The binder covers a mixed surface on a deazaflavin-dependent oxidoreductase of the nitroreductase family, from Amycolatopsis: a methionine-rich first helix, neighbouring strands, a tryptophan-bearing helix and several charged loops. All structures and outcomes here are computed, with a predicted score standing in for any experiment.

Target sequence: MDVRAMNAEMTAKLIDAPAEPPPEGGYALRVVETRGRRTGEPRRVPLAVVARDGGQYLVSPVRDRDWVENLLATPECALLSDGRREECRADPAGGGEAAGVVAAYLAAMSVPWAIRAFPVPQDATPAQILEHLPGMAVFRLSTVDTR

Starting binder: MSKKEEKKRKKQRKKILKLAAEAIEAIENDDPKAGELVHKAFFAAADYDPELAVLFFDLPDKEEDVDLDDEEVQKYQLKVAKDMFKDIAKILAQ

Co-folded model of the target and the binder:
């Protein structure tokens, strides 16, 4: 089984697919392009973009993910969908902001293996999530104006 | 959802359930076709609902250091796929 080839094939399908904006308190699928922290080469991964309080976020249930490490090293990234490229910057978020984003994401999820990846139950409160936040990662996305 | 679209989605769910069961069995039996069956089941699920394919594999993405032919990497990836297809089967059988 070639997981990278399968991920690349799925990525190609999503890049050209129509993209609905993430609903407030929910999420939408995007392909995120990061820079490999060792190679500098572009790396593409399908991720959920979470919408909350007028902001957009990326969430990792586990801190130790390559895309998380790539963004920590190089926060400039891009969202790819509908044949378009949106230049972004992903800055780490913490505290109550991040805990609230995780709570919203978990509440909107229906995919069991994604829910089980979190170190808290699906119905965890922001206070409970805050205790476990160091083992997770949350990034706030900002759009870069590229006229 | 129209009656026509509902019938199409029911057929898709039945196809996914069959492919998932075949993939799970192939993985459990160490069938050399397991990878091909996983690929077929995965993309049938993704065509039905792309959310089912999000975070498909929690692959350690070590760009230069991952040997895709490594036995432990392959075993881990197939185990992840099997667990995912079991969950997909539960979701779609409801």
């Amino acid at each position: 089984m070639d997981v990278r080839a399968m991920n690349a094939e799925m990525t190609a399908k999503l890049i050209d697919a129509p993209a609905e904006p993430p609903p407030e308190g929910g999420y939408a699928l995007r392909v995120v392009e990061t820079r490999g922290r060792r190679t500098g080469e572009p790396r593409r991964v399908p991720l959920a973009v979470v919408a909350r309080d007028g902001g957009q976020y990326l969430v990792s249930p586990v801190r130790d993910r390559d895309w998380v490490e790539n963004l920590l090293a190089t926060p400039e990234c891009a969202l790819l969908s509908d044949g378009r490229r949106e230049e972004c910057r992903a800055d780490p978020a913490g505290g109550g902001e991040a805990a609230g984003v995780v709570a919203a994401y978990l509440a909107a999820m229906s995919v069991p293996w994604a829910i089980r990846a979190f170190p808290v139950p699906q119905d965890a409160t922001p206070a409970q999530i805050l205790e476990h936040l160091p083992g997770m990662a949350v990034f706030r996305l900002s759009t870069v104006d590229t006229r | 959802m129209s009656k026509k679209e509902e019938k199409k989605r029911k057929k898709q769910r039945k196809k996914i359930l069959k492919l998932a069961a075949e993939a799970i069995e192939a993985i459990e039996n160490d069938d050399p076709k397991a990878g091909e069956l996983v690929h077929k089941a995965f993309f049938a699920a993704a065509d039905y609902d792309p959310e089912l394919a999000v975070l498909f594999f929690d692959l350690p993405d070590k760009e230069e250091d991952v040997d895709l032919d490594d036995e432990e990497v392959q075993k881990y990836q197939l185990k992840v796929a099997k667990d995912m297809f079991k969950d997909i089967a539960k979701i779609l059988a409801q």

Each design alters the template, the best binder so far. Replaced residues are always the binder's, and the partners they touch are the target's.

## Position 65

What happens with Asp65→Asn? The aspartate forms a salt bridge with target Arg38. The replacement is predicted to be tolerated, and the template stays. Asparagine hydrogen-bonds to the same arginine, so a neutral polar partner seems sufficient.

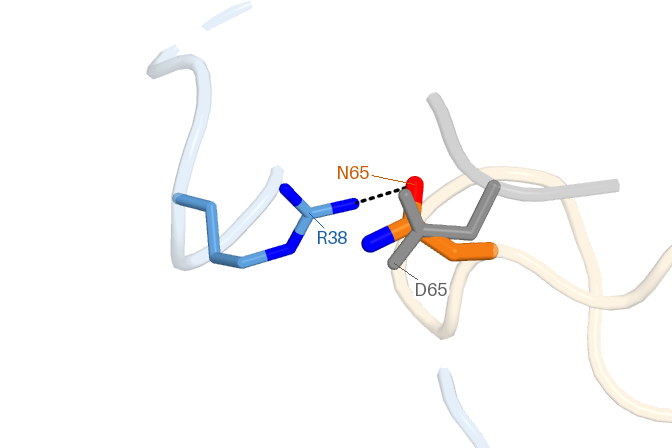
Asp65→Asn beside target Arg38, with the old side chain gray, the new one orange and target residues blue. Each close-up shows one of several predicted models, with close polar atoms joined by dashes; the text follows the consensus of the predictions, so the two can differ.

## Positions 61, 63, 74 and 87

How does Asp61→Asn/Glu63→Asp/Gln74→Asp/Asp87→Glu fare? Asp61 lies near the like-charged Asp66, Glu63 grazes Arg4 and Arg43, Gln74 hydrogen-bonds to Met1's backbone, and Asp87 rests on Trp113. The design is inferior by the score. Asp63 pairs with Arg43, but Asp74 hardly reaches Met1 and binder Asp58 loses its salt bridge to Arg65. Those losses may outweigh the gain.

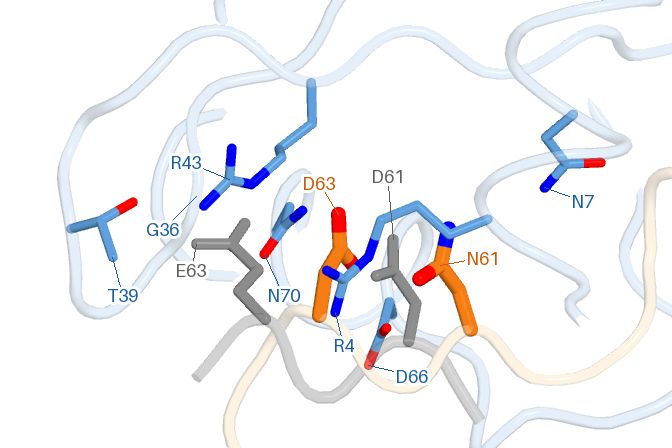
Glu63→Asp and Asp61→Asn, with target Arg4, Arg43 and Asp66.

## Position 47

What does Asp47→Val do? The aspartate pairs with target Lys13. The score is essentially unchanged, so the template stands. Valine makes no lasting contact, suggesting that this salt bridge contributes little.

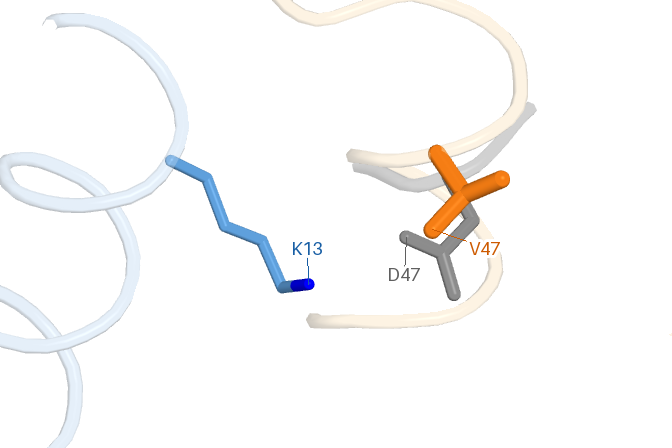
Asp47→Val beside target Lys13.

## Positions 35, 43 and 87

What follows from Gly35→Asp/Phe43→Met/Asp87→Met? Gly35 brushes Met1, Phe43 lies across Met6, Glu9, Met10 and Lys13, and Asp87 meets Trp113. The combination is predicted to be damaging. Asp35 bonds to Met1's backbone and Met87 adds Arg116, but Met43 keeps only Glu9. Thinner coverage of the target's methionines is a plausible cause.

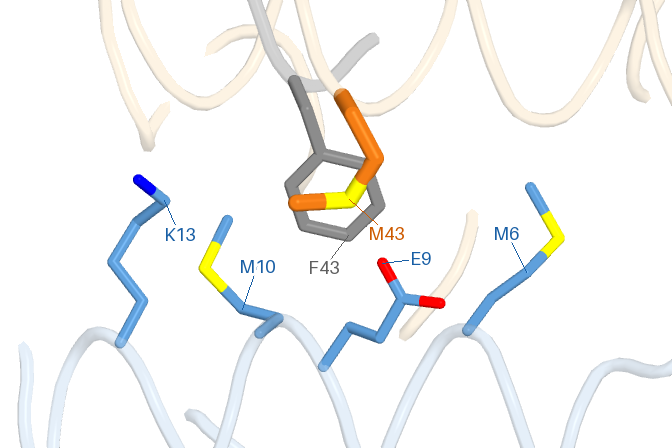
Phe43→Met, with target Met6, Glu9, Met10 and Lys13.

## Position 50

How about Pro50→Val? This loop proline only skims target Met10, Leu14 and Leu29. The replacement is predicted to be advantageous and enters the template. Valine settles against Leu29, probably fitting this nonpolar patch better while freeing the backbone from proline's ring.

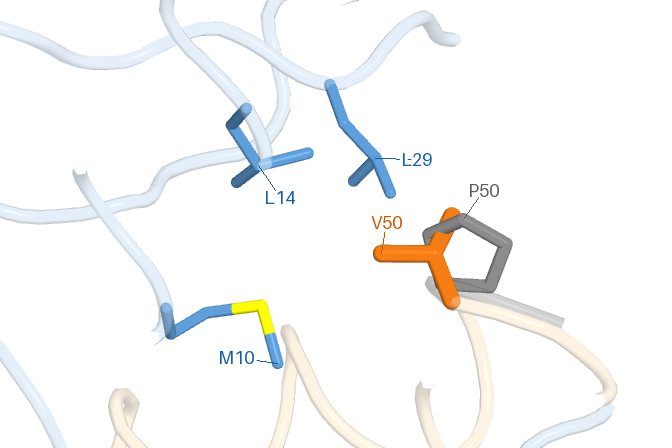
Pro50→Val among target Met10, Leu14 and Leu29.

## Positions 39, 55, 62 and 78

Where does His39→Arg/Leu55→Phe/Lys62→Asp/Leu78→Phe lead? His39 touches Met6 and hydrogen-bonds to Glu9, Leu55 contacts Val111 and Ala114, Lys62 pairs with Asp64, and Leu78 rests on Met1. Superior by the score, this design becomes the template. Arg39 forms a salt bridge with Glu9, and Asp62 with Arg43. Phe55 touches Ala114 and makes a backbone hydrogen bond to Trp113, while Phe78 stays on Met1. Both charge pairing and larger nonpolar side chains could help, but their shares cannot be separated.

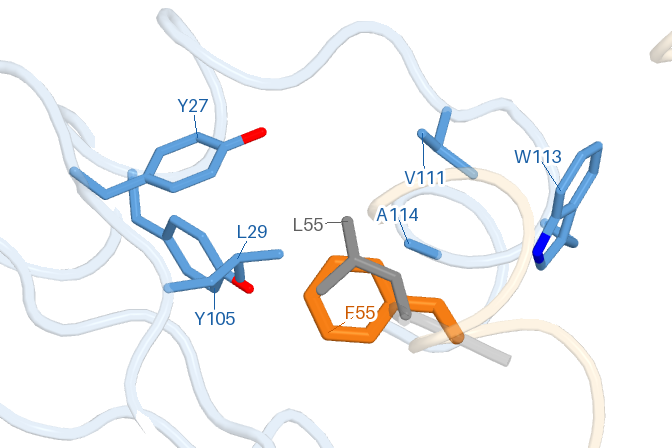
Leu55→Phe, with target Tyr27, Val111, Trp113 and Ala114.

## Position 51

What changes with Glu51→Asn? The glutamate hydrogen-bonds to target Tyr27 and lies against it and Leu29. The replacement is predicted to be tolerated but is not kept. Asparagine preserves the Tyr27 bond, so the charge appears unnecessary.

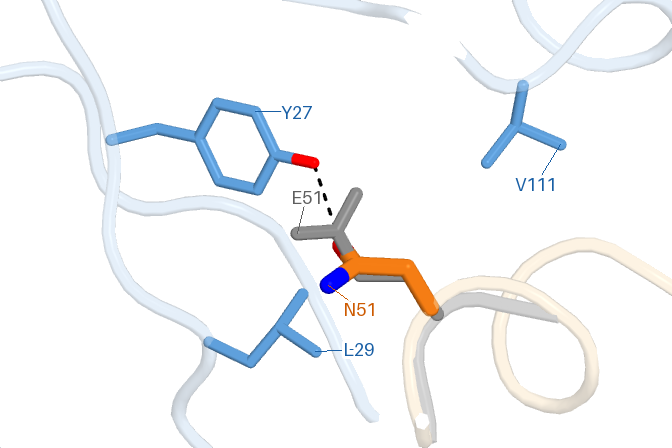
Glu51→Asn near target Tyr27, Leu29 and Val111.

## Positions 51, 54 and 60

What comes of Glu51→Ala/Val54→Ala/Pro60→Thr? Glu51 holds Tyr27, Val54 contacts Met10, Leu29 and Pro46, and Pro60 makes a backbone hydrogen bond to Arg4. The set is predicted to be advantageous, and all three carry forward. The binder shifts: Ala51 gives up Tyr27, Ala54 touches Leu29 and bonds through its backbone to Trp113, and Thr60 meets Val3. Smaller side chains may let the loop seat differently, though no replacement is isolated.

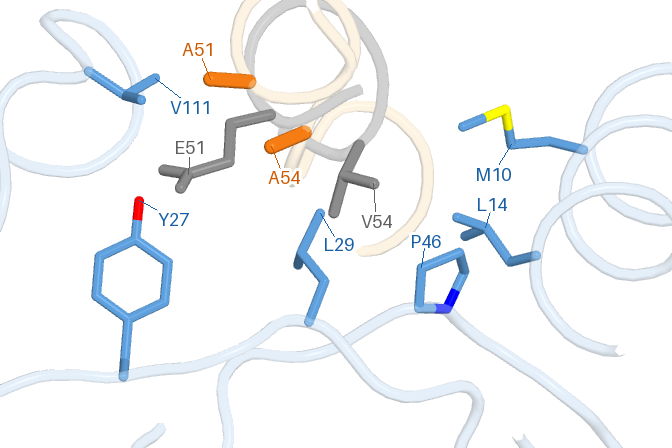
Val54→Ala and Glu51→Ala, with target Met10, Tyr27, Leu29 and Pro46.

## Positions 39, 46 and 87

How does the binder take Arg39→Glu/Ala46→Val/Asp87→Pro? Arg39 pairs with Glu9, Ala46 touches Met10, and Asp87 sits against Pro112 and Trp113 while pairing with Arg116. The result is far inferior by the score. Both salt bridges vanish, Glu39 moves to Met1 and Asp2, and Val46 meets Lys13 instead. Repulsion from Glu9 and a proline within a helix are both reasonable suspects.

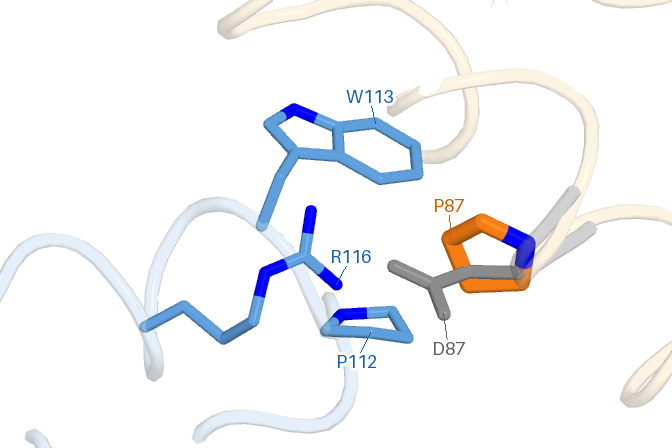
Asp87→Pro, with target Pro112, Trp113 and Arg116.

## Position 59

What is the effect of Leu59→Asn? The leucine leans on target Trp113. This replacement is predicted to be damaging. Asparagine leaves the tryptophan and only grazes Arg65, and neighbouring contacts rearrange. A short polar amide is probably a poor substitute for leucine against an aromatic ring.

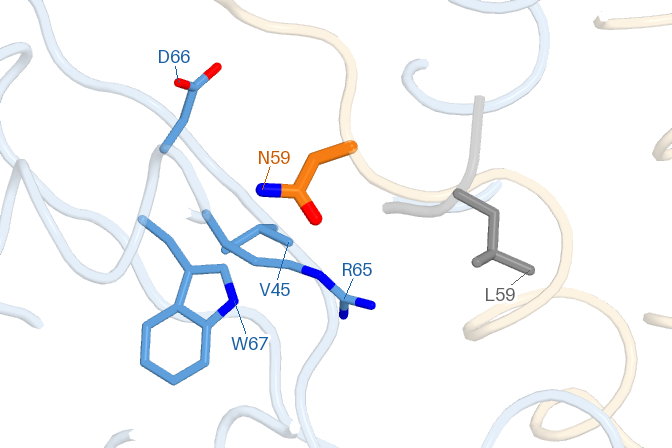
Leu59→Asn, with the old binder laid onto the new pose, near target Val45, Arg65, Asp66 and Trp67.

## Position 63

And Glu63→Lys? The glutamate pairs with target Arg37 and makes a backbone hydrogen bond to Arg4. Lysine proves superior by the score and joins the template. It keeps the backbone bond, lies along Asp64, Arg65, Asp66 and Glu69, and forms a salt bridge with Asp64. A long, positive side chain likely suits this largely acidic stretch.

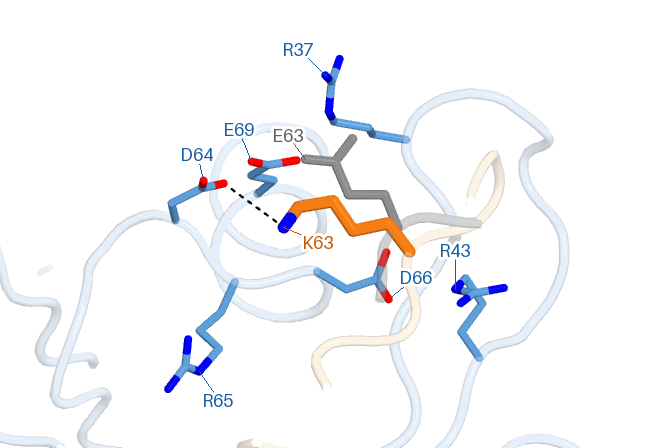
Glu63→Lys, with target Arg37, Asp64, Arg65, Asp66 and Glu69.

## Positions 42, 61, 65 and 84

What does Phe42→Asn/Asp61→Asn/Asp65→Glu/Met84→Gln bring? Phe42 covers Met6 and Met10. Asp61, close to the like-charged Asp64, touches Arg65 and bonds to Asp66's backbone. Asp65 pairs with Arg38, and Met84 contacts Trp113. Together the replacements are predicted to be severely damaging. Asn42 loses Met10, Asn61 leaves its loop partners, Glu65 ends up near the negative Asp66, and Gln84 stays on Trp113. Lost nonpolar packing and disrupted loop contacts may both contribute.

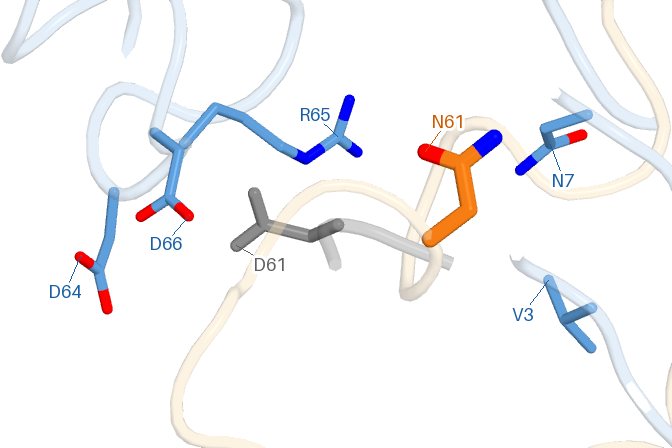
Asp61→Asn, with target Val3, Asn7, Asp64, Arg65 and Asp66.

## Position 60

What about Thr60→Val? The threonine rests against target Val3. The design scores about level with the template, which is retained. The similarly shaped valine makes the same contact, so the hydroxyl seems dispensable.

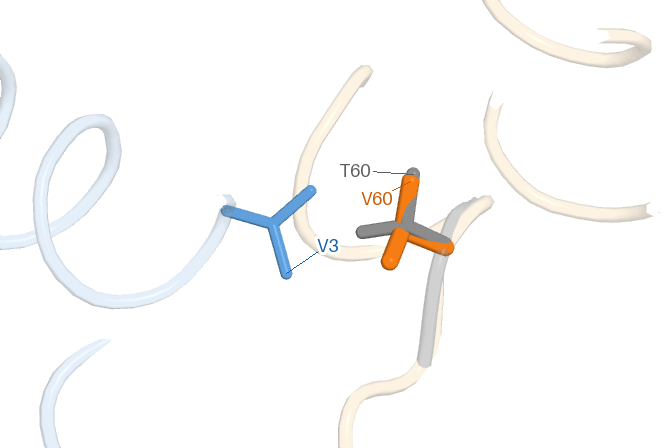
Thr60→Val beside target Val3.

## Positions 56, 58, 65 and 91

How does Phe56→Tyr/Asp58→Asn/Asp65→Asn/Ile91→Val compare? Phe56 touches Met1 and Val3, while Asp58 touches Leu47, pairs with Arg65 and hydrogen-bonds to Trp67. Asp65 pairs with Arg38, and Ile91 meets Pro112. By the score, the design is markedly inferior. Tyr56 loses Met1, Asn58 keeps only a backbone bond to Arg65, Asn65 scarcely reaches Arg38, and Val91 still meets Pro112. Since Asp65→Asn alone is tolerated in the starting binder, suspicion falls more on the others, especially the loss of Asp58's network.

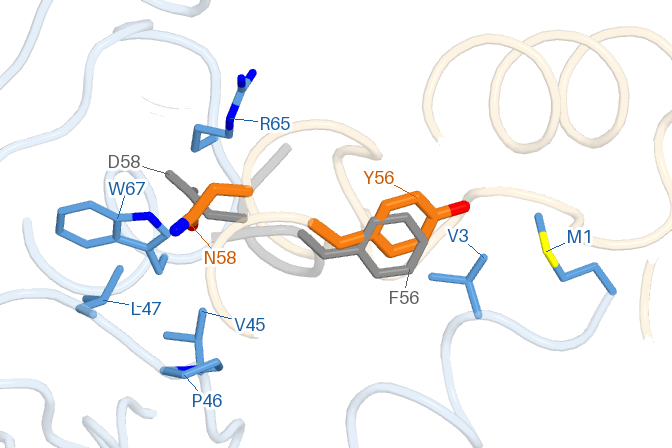
Asp58→Asn and Phe56→Tyr, with target Met1, Val3, Leu47, Arg65 and Trp67.

## Position 68

What results from Leu68→Asp? The leucine lies against target Val3 and Arg4. The replacement is predicted to be tolerated, leaving the template as it is. Aspartate gains a salt bridge with Arg4 but loses Val3 and approaches the negative Asp2, effects that may cancel.

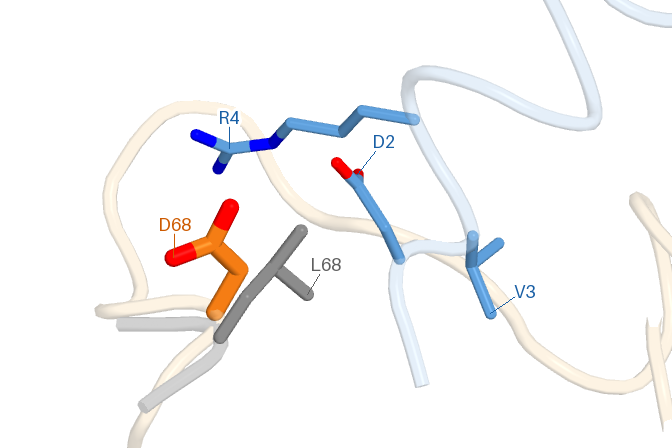
Leu68→Asp, with target Asp2, Val3 and Arg4.

## Positions 35, 55, 66 and 87

How does Gly35→Ala/Phe55→Trp/Val66→Glu/Asp87→Glu turn out? Gly35 brushes Met1, and Phe55 nestles among Tyr27, Leu29, Ala48, Met109, Val111 and Ala114. Val66 makes a backbone hydrogen bond to Arg4, and Asp87 contacts Pro112, Trp113 and Arg116. The combination is predicted to be damaging. Ala35 packs against Met1, and Trp55 bonds to Tyr105 but loses Ala48 and Met109. Glu66 drops the Arg4 bond, and Glu87 leaves Pro112. Tryptophan may be too bulky for the pocket, though the other losses could matter as much.

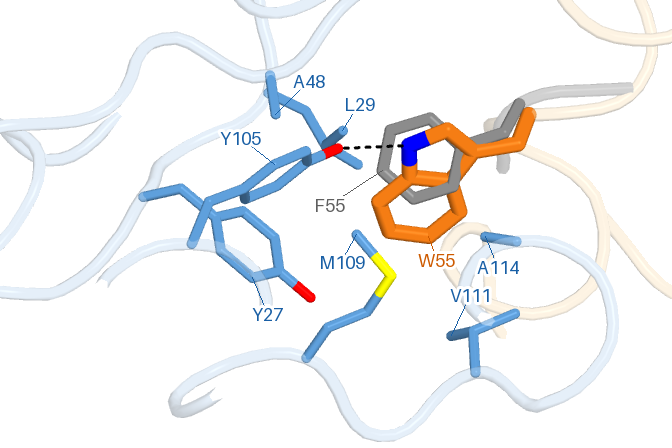
Phe55→Trp, with target Tyr27, Leu29, Ala48, Tyr105, Met109, Val111 and Ala114.

## What the target wants

The best design is the template completed by Glu63→Lys. It is far superior to the start by the score, and its interface is predicted with confidence.

Final binder: MSKKEEKKRKKQRKKILKLAAEAIEAIENDDPKAGELVRKAFFAAADYDVALAAFFFDLTDDKEDVDLDDEEVQKYQFKVAKDMFKDIAKILAQ

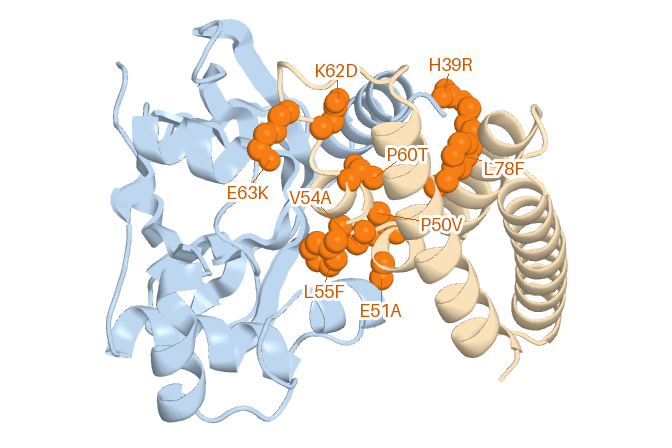
The whole final complex, target pale blue and binder pale orange, with side chains that differ from the start as orange spheres.

The predictions favor a nonpolar centre. Binder Phe42, Phe43 and Phe57 cover target Met6 and Met10, and Phe56 and Phe78 meet Met1. Val50 and the small Ala54 sit on Leu29, Phe55 fills the adjacent pocket, and Leu59, Met84 and Ile88 flank Trp113. Of these, only Val50 and Leu59 have support from single replacements.

Around that centre, the predictions favor matched charges, most clearly binder Lys63 against target Asp64. Binder Arg39, Asp58, Asp62 and Asp87 pair with target Glu9, Arg65, Arg4 and Arg116 respectively, though none is tested alone. Binder positions 47, 51, 60, 65 and 68 each accept a replacement with little predicted effect.

The clearest thing to avoid is asparagine at binder position 59. On the weaker evidence of combined replacements, the predictions also disfavor removing the rings at 42 and 43, enlarging 55 to tryptophan, neutralizing 58, making 39 negative or putting proline at 87.